# Side-chain changes in a minibinder against bacterial thioredoxin 1

Target, bacterial thioredoxin 1: MAMEQRYDEQQPAREDIDSLDGPVVLDFGTNWCGYCQASRGPVEEALADFPQVRHVMVEDGRGRPLGRSFGVKLWPTLVFLRDGQEVARLVRPTDPGAVRTALAGLGAGSASTD

Starting minibinder: SNKYLRAYRRIKPIVLRRARERGVDVDQVRRQLEQAIGSVEEDDDEDEVELAFRQIVQFNFVPRDAEYLIREWRRFLRQ

The predicted pose of the binder on its target:
């Protein structure tokens, strides 16, 4: 099984996204974008503490309707969904702490806490 | 006749020369520009095409250079 963290050219329909259950992070960007590459480490570090959160990487740009429907203006933009509803977003995150805070807000819970 | 490709042909050498002058990875910038703009169509949305160009120059260049290149892109697009 090869897992590669890449933005997918296939565009999920907005209605499919709106109907997702549970905690999801939509990550809009491009594989060639420097800001997206810079965010990958911090985002992956934070997500390691939230294994139940689904990280969906969607390519954005010209002709890509899903990012347009969320009003994405900068890459990467992470949209945090709970049961299909946006509860937060982060733009160009480089601090894994900020990502962890947003993930905790999805109600998924951290694997550990004091 | 594609206004984006005409603007691209004019801005590309300027962006690449500035990359050389600033010690920016020229080959990376070239690849990014080609992927973002190289296949755009006349009826593509101007704001979406600019979004891609802006993020390339903002990542690779200091703010003053990026602002200059974005203004030149807009100027060439209007011609």

All structures here are predicted, and every gain or loss in binding is calculated from them, not measured.

## Trial 1: Lysine at 49, leucine at 59

A binder with lysine in place of Val49 and leucine in place of Phe59 scores below its parent, the starting design. In the parent's helix 3, Val49 makes no steady contact, while Phe59 lies against target Gly34 and Tyr35. The variant cannot be placed reliably; losing the ring is a plausible cause, though the two changes are not separated.

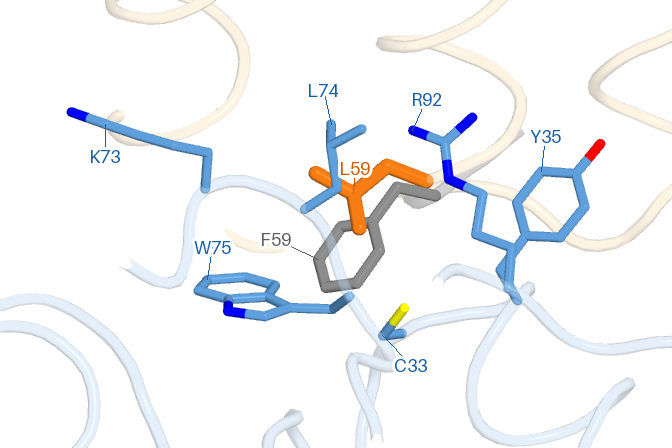
Leucine (orange) in place of Phe59 (gray), with target Tyr35, Leu74 and Trp75 (blue) and the parent overlaid on the new pose. Each close-up shows one of several predicted models, with close polar atoms joined by dashes; the text counts only contacts that most of the models share.

## Trial 2: Tryptophan at 39, methionine at 55

Tryptophan in place of Ser39, with methionine in place of Gln55, is disfavored by the calculation. Both original residues form hydrogen bonds to the target: Ser39, in helix 2, to Arg62, and Gln55, in helix 3, to Arg92 and the Trp75 backbone. Methionine cannot reproduce an amide's bonding, which may contribute, but the new pose is uncertain.

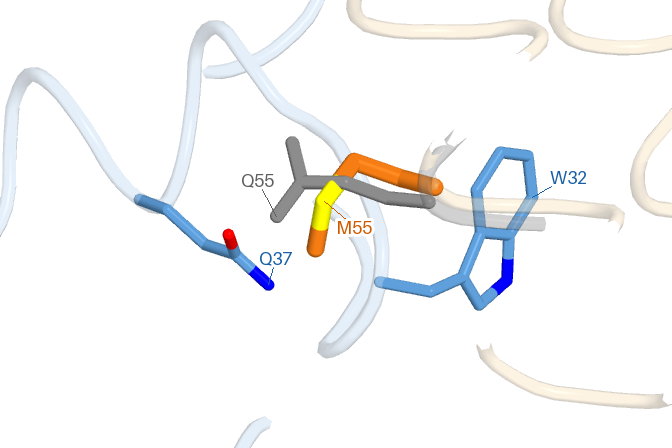
Methionine in place of Gln55, with target Trp32 and Gln37 and the parent overlaid on the new pose.

## Trial 3: Glutamate at 55

With glutamate in place of Gln55, the modelled interface deteriorates. No dependable pose emerges. Glutamate keeps glutamine's shape but is charged and lacks its hydrogen-bond donor, suggesting that shape alone is insufficient beside the backbone of target Trp75.

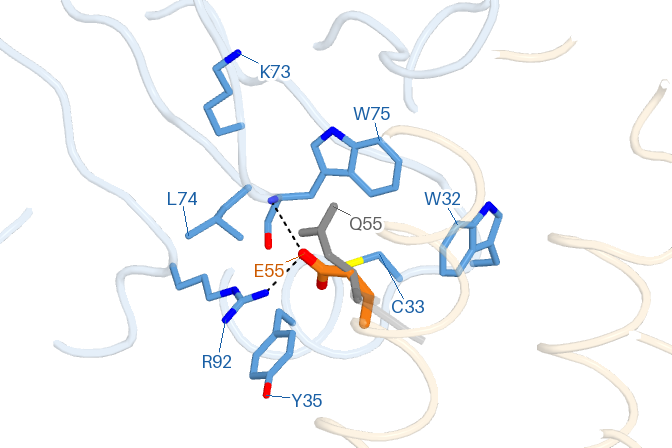
Glutamate in place of Gln55, with target Leu74, Trp75 and Arg92.

## Trial 4: Lysine at 51, isoleucine at 58

Lysine in place of Leu51, with isoleucine in place of Gln58, scores below the parent. From helix 3, Leu51 rests on target Lys73 and Trp75, and Gln58 on target Tyr35. A positive charge beside Lys73 could be repelled, although the paired changes and an unresolved pose leave the cause open.

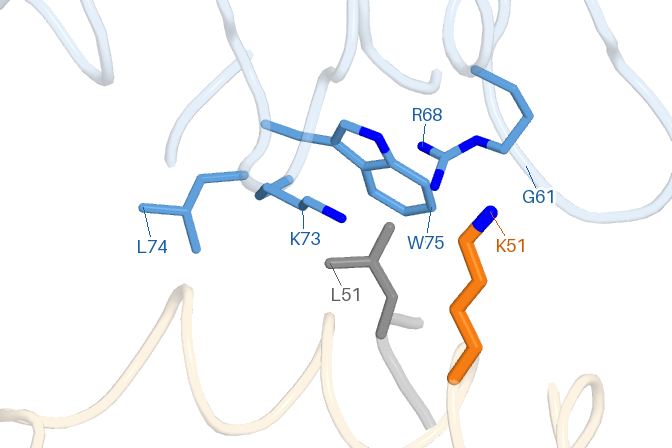
Lysine in place of Leu51, with target Arg68, Lys73 and Trp75.

## Trial 5: Glycine at 35, glutamate at 58

Glycine in place of Gln35, with glutamate in place of Gln58, is favored by the calculation, and this variant becomes the parent. In helix 2, Gln35 packs against target Trp32, which glycine only grazes. Gln58 packs against target Tyr35 and bonds to it through its own backbone, whereas Glu58 just brushes target Tyr35 and Arg92. Binder Gln32 also loses its hydrogen bond to the Trp32 backbone. These sparser contacts do not explain the gain.

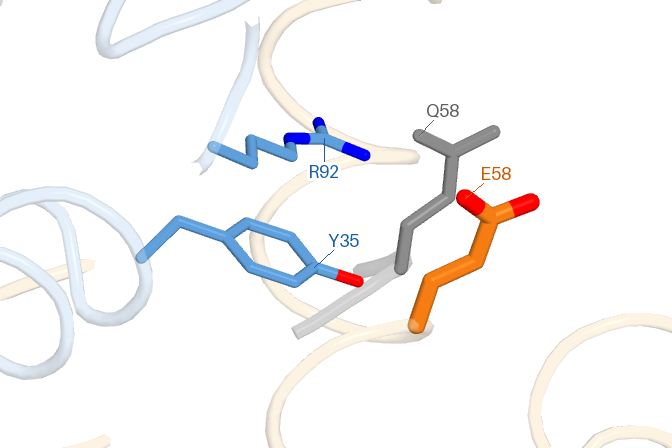
Glutamate in place of Gln58, with target Tyr35 and Arg92.

## Trial 6: Arginine at 55

Arginine in place of Gln55 scores far below the new parent. The glutamine fits against target Leu74 and Trp75 while bonding to Arg92. Arginine's placement is unreliable, but its length and positive charge probably suit this site poorly.

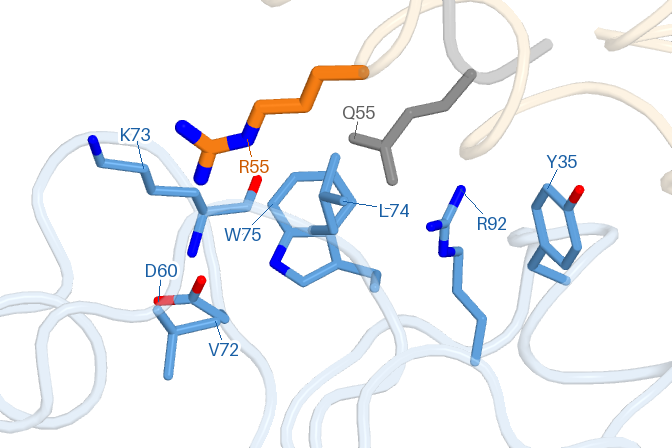
Arginine in place of Gln55, with target Leu74, Trp75 and Arg92.

## Trial 7: Glutamate at 35, leucine at 55

With glutamate in place of Gly35 and leucine in place of Gln55, the modelled interface deteriorates sharply, leaving no clear pose. Leucine's side chain cannot form the hydrogen bonds to target Trp75 and Arg92, while glutamate adds bulk and charge near target Trp32. Either could contribute.

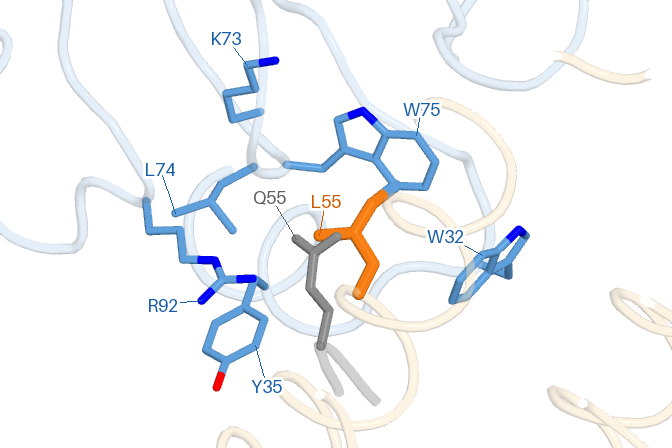
Leucine in place of Gln55, with target Leu74, Trp75 and Arg92.

## Trial 8: Tyrosine at 35, leucine at 59

Tyrosine in place of Gly35, with leucine in place of Phe59, is strongly disfavored. The binder gains a ring where it scarcely meets target Trp32 and loses the one covering target Gly34 and Tyr35. Its new contacts cannot be assigned with confidence.

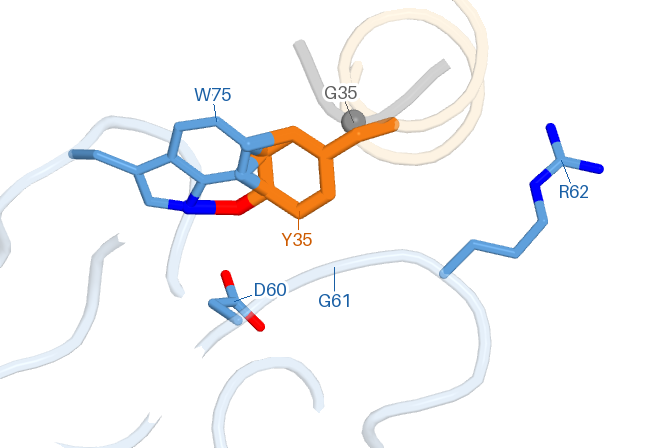
Tyrosine in place of Gly35, with target Asp60, Arg62 and Trp75 and the parent overlaid on the new pose.

## Trial 9: Tyrosine at 35

Tyrosine in place of Gly35, on its own, scores below the parent. The pose is again doubtful, perhaps because there is little room beside target Trp32. The penalty is smaller than in trial 8, implying that leucine at binder position 59 carries its own cost.

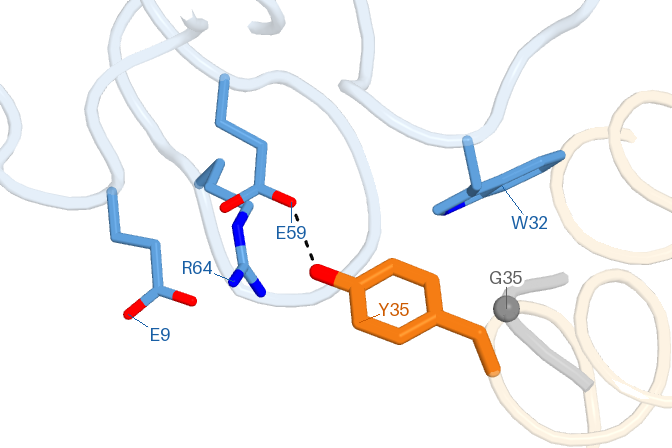
Tyrosine in place of Gly35, with target Trp32, Glu59 and Arg64.

## Trial 10: Valine at 59

Valine in place of Phe59 is heavily disfavored by the calculation. No trustworthy arrangement is found. Although hydrophobic, the short, branched valine presumably cannot span the surface that phenylalanine covers at target Gly34 and Tyr35.

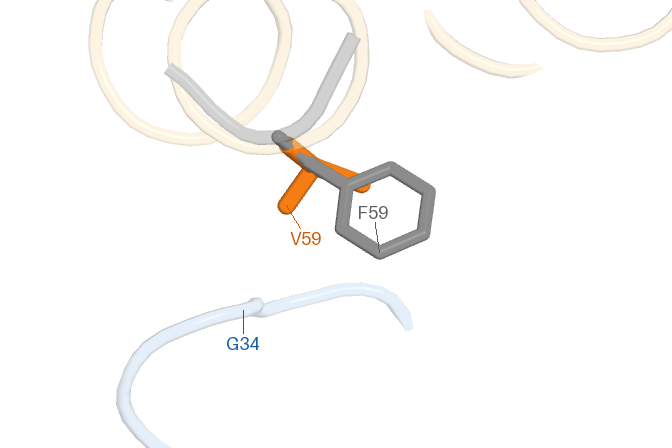
Valine in place of Phe59, with target Gly34 and the parent overlaid on the new pose.

## Trial 11: Tyrosine at 32, glutamine at 44

Tyrosine in place of Gln32, with glutamine in place of Asp44, scores far below the parent. Binder Gln32 leans on target Trp32 from helix 2, and Asp44 forms a salt bridge from a loop to target Arg62. Neutral glutamine cannot keep that bridge, but with the pose unsettled, neither change can be singled out.

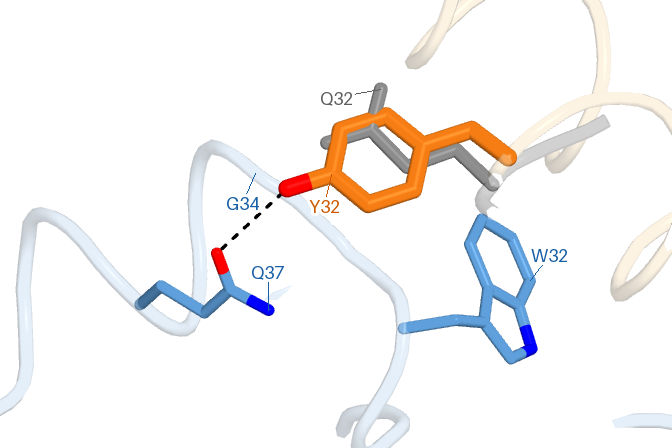
Tyrosine in place of Gln32, with target Trp32, Gly34 and Gln37.

## Trial 12: Threonine at 35

With threonine in place of Gly35, the modelled interface deteriorates. Threonine packs against target Trp32, which glycine hardly reaches, so added contact does not guarantee a gain. Even a modest side chain here may keep helix 2 from its preferred approach.

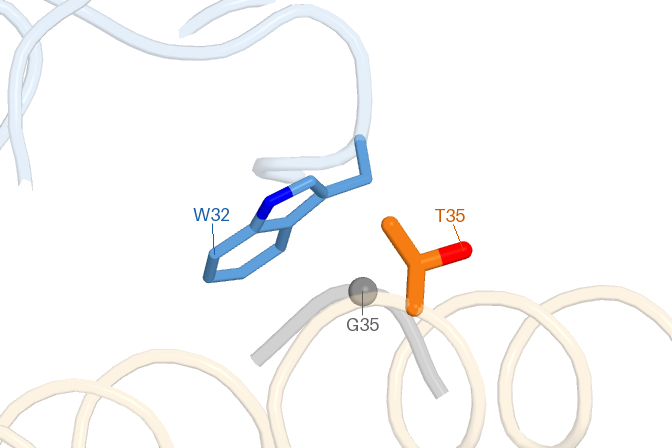
Threonine in place of Gly35, with target Trp32.

## Trial 13: Aspartate at 51, methionine at 59

Aspartate in place of Leu51, with methionine in place of Phe59, is strongly disfavored. The changes remove a nonpolar partner for target Lys73 and the ring against target Gly34 and Tyr35. The resulting geometry is uncertain, and lost packing at either site could be responsible.

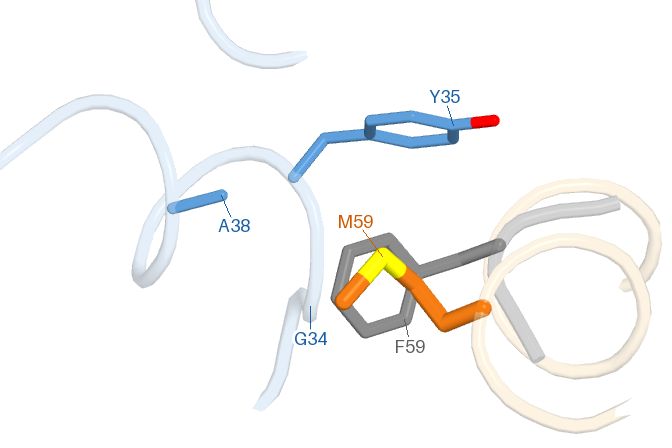
Methionine in place of Phe59, with target Gly34, Tyr35 and Ala38.

## Trial 14: Tryptophan at 36, serine at 44

With tryptophan in place of Ala36 and serine in place of Asp44, the modelled interface improves greatly, and both changes pass into the parent. Like alanine, the tryptophan packs from helix 2 against target Trp32, but it offers a much broader, aromatic surface. Serine gives up the salt bridge to target Arg62 and only skims that residue. The new ring is the likelier source of the gain, though neither change is tested alone.

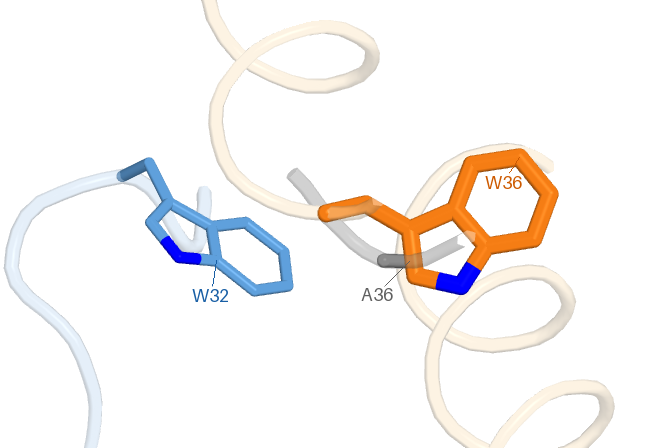
Tryptophan in place of Ala36, with target Trp32.

## Trial 15: Leucine at 55, tryptophan at 56

Leucine in place of Gln55, with tryptophan in place of Ile56, scores far below this parent. Leucine forfeits the hydrogen bonds to target Trp75 and Arg92, and tryptophan may crowd target Trp32, which Ile56 already meets from helix 3. No reliable pose is available to distinguish these explanations.

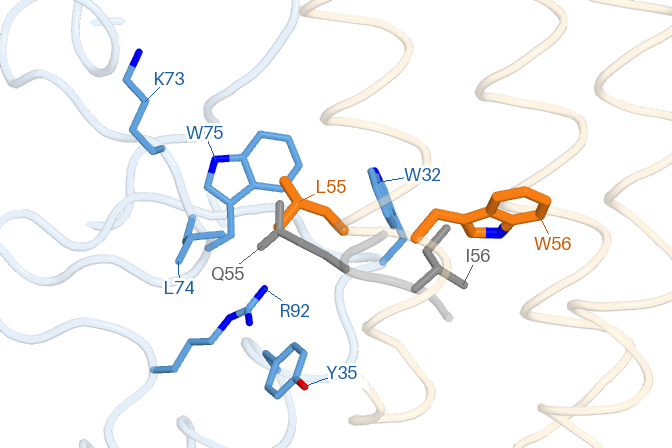
Leucine in place of Gln55 and tryptophan in place of Ile56, with target Trp32, Trp75 and Arg92.

## Trial 16: Tryptophan at 35

Tryptophan in place of Gly35 is strongly disfavored by the calculation. Glycine's glancing contact with target Trp32 gives way to an ill-defined pose. Together with the tyrosine and threonine results, this suggests that position 35 has little room for a side chain.

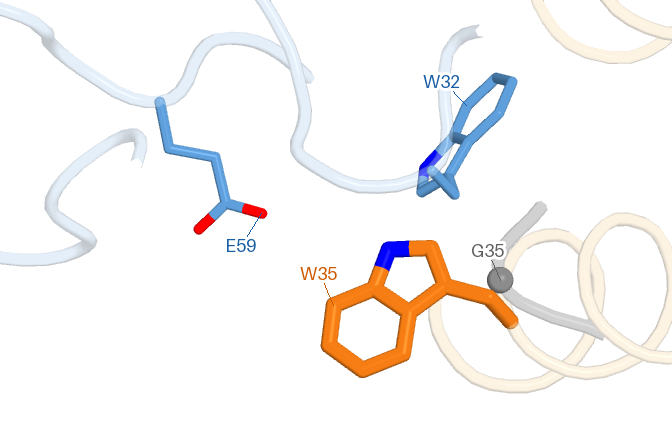
Tryptophan in place of Gly35, with target Trp32 and Glu59.

## Trial 17: Valine at 56

Valine in place of Ile56 scores above the parent and is carried forward. Valine retains the packing against target Trp32, and the backbone of binder Gly35 gains a hydrogen bond to that same residue. Trimming a methyl group may let Trp32 settle into a better position between the helices.

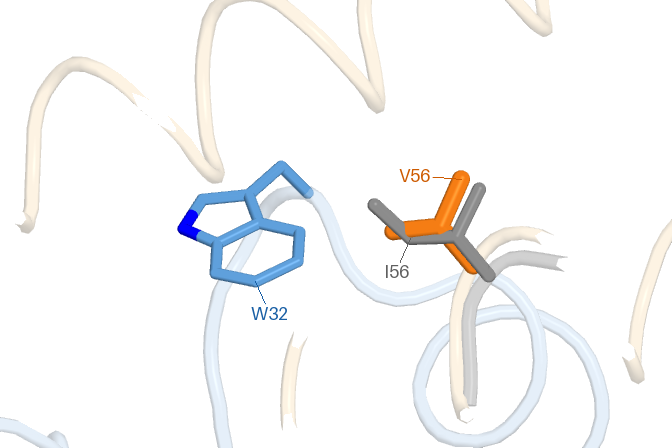
Valine in place of Ile56, with target Trp32.

## Trial 18: Tyrosine at 41, tryptophan at 48

With tyrosine in place of Glu41 and tryptophan in place of Glu48, the modelled interface deteriorates sharply. Loop position 41 lies against target Arg62 before and after. Position 48, in helix 3, trades a salt bridge with target Arg68 for packing against Arg68 and Lys73. These basic residues seem to prefer acidic partners, although each change's share is unknown.

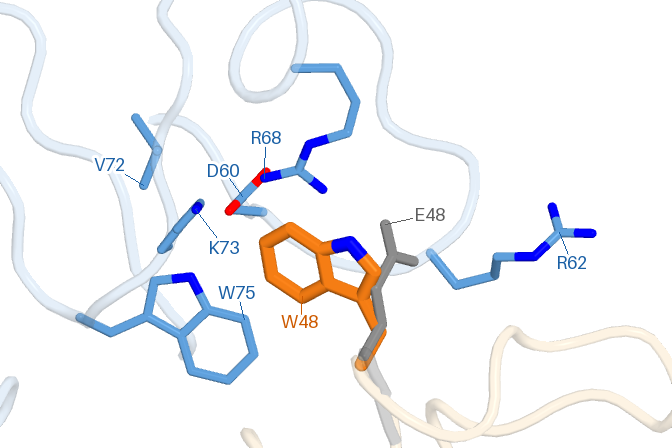
Tryptophan in place of Glu48, with target Arg62, Arg68 and Lys73.

## The resulting design

The best design overall comes from trial 17 and scores far above the start. It carries glycine in place of Gln35, tryptophan in place of Ala36, serine in place of Asp44, valine in place of Ile56 and glutamate in place of Gln58.

Its sequence: SNKYLRAYRRIKPIVLRRARERGVDVDQVRRQLEGWIGSVEEDSDEDEVELAFRQVVEFNFVPRDAEYLIREWRRFLRQ

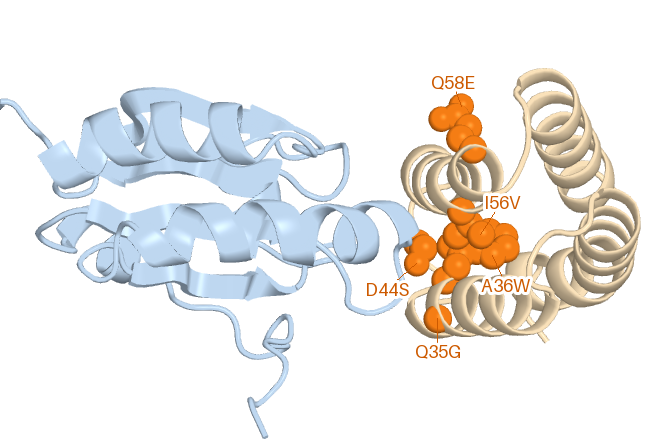
The whole final complex, with the target pale blue, the binder pale orange and side chains that differ from the start as orange spheres.

## What the target asks of a binder

Around target Trp32, the predictions favor a combination of sizes: glycine at binder position 35, bonding through its backbone, and compact valine at 56, alongside a broad tryptophan at 36. That tryptophan is supported only in combination with Ser44, a pairing that makes the salt bridge to target Arg62 dispensable.

Along helix 3, they favor glutamine at 55, whose neutral amide can both donate and accept hydrogen bonds beside target Trp75 and Arg92, and phenylalanine at 59, covering target Gly34, Tyr35 and Ala38. Paired changes give more tentative support to nonpolar Leu51 against target Lys73, and to acidic Glu41 and Glu48 facing target Arg62 and Arg68.

The calculations argue against added bulk at binder position 35, charged or hydrophobic substitutes at 55, nonaromatic residues at 59, and exchanging both acids at 41 and 48 for aromatic rings.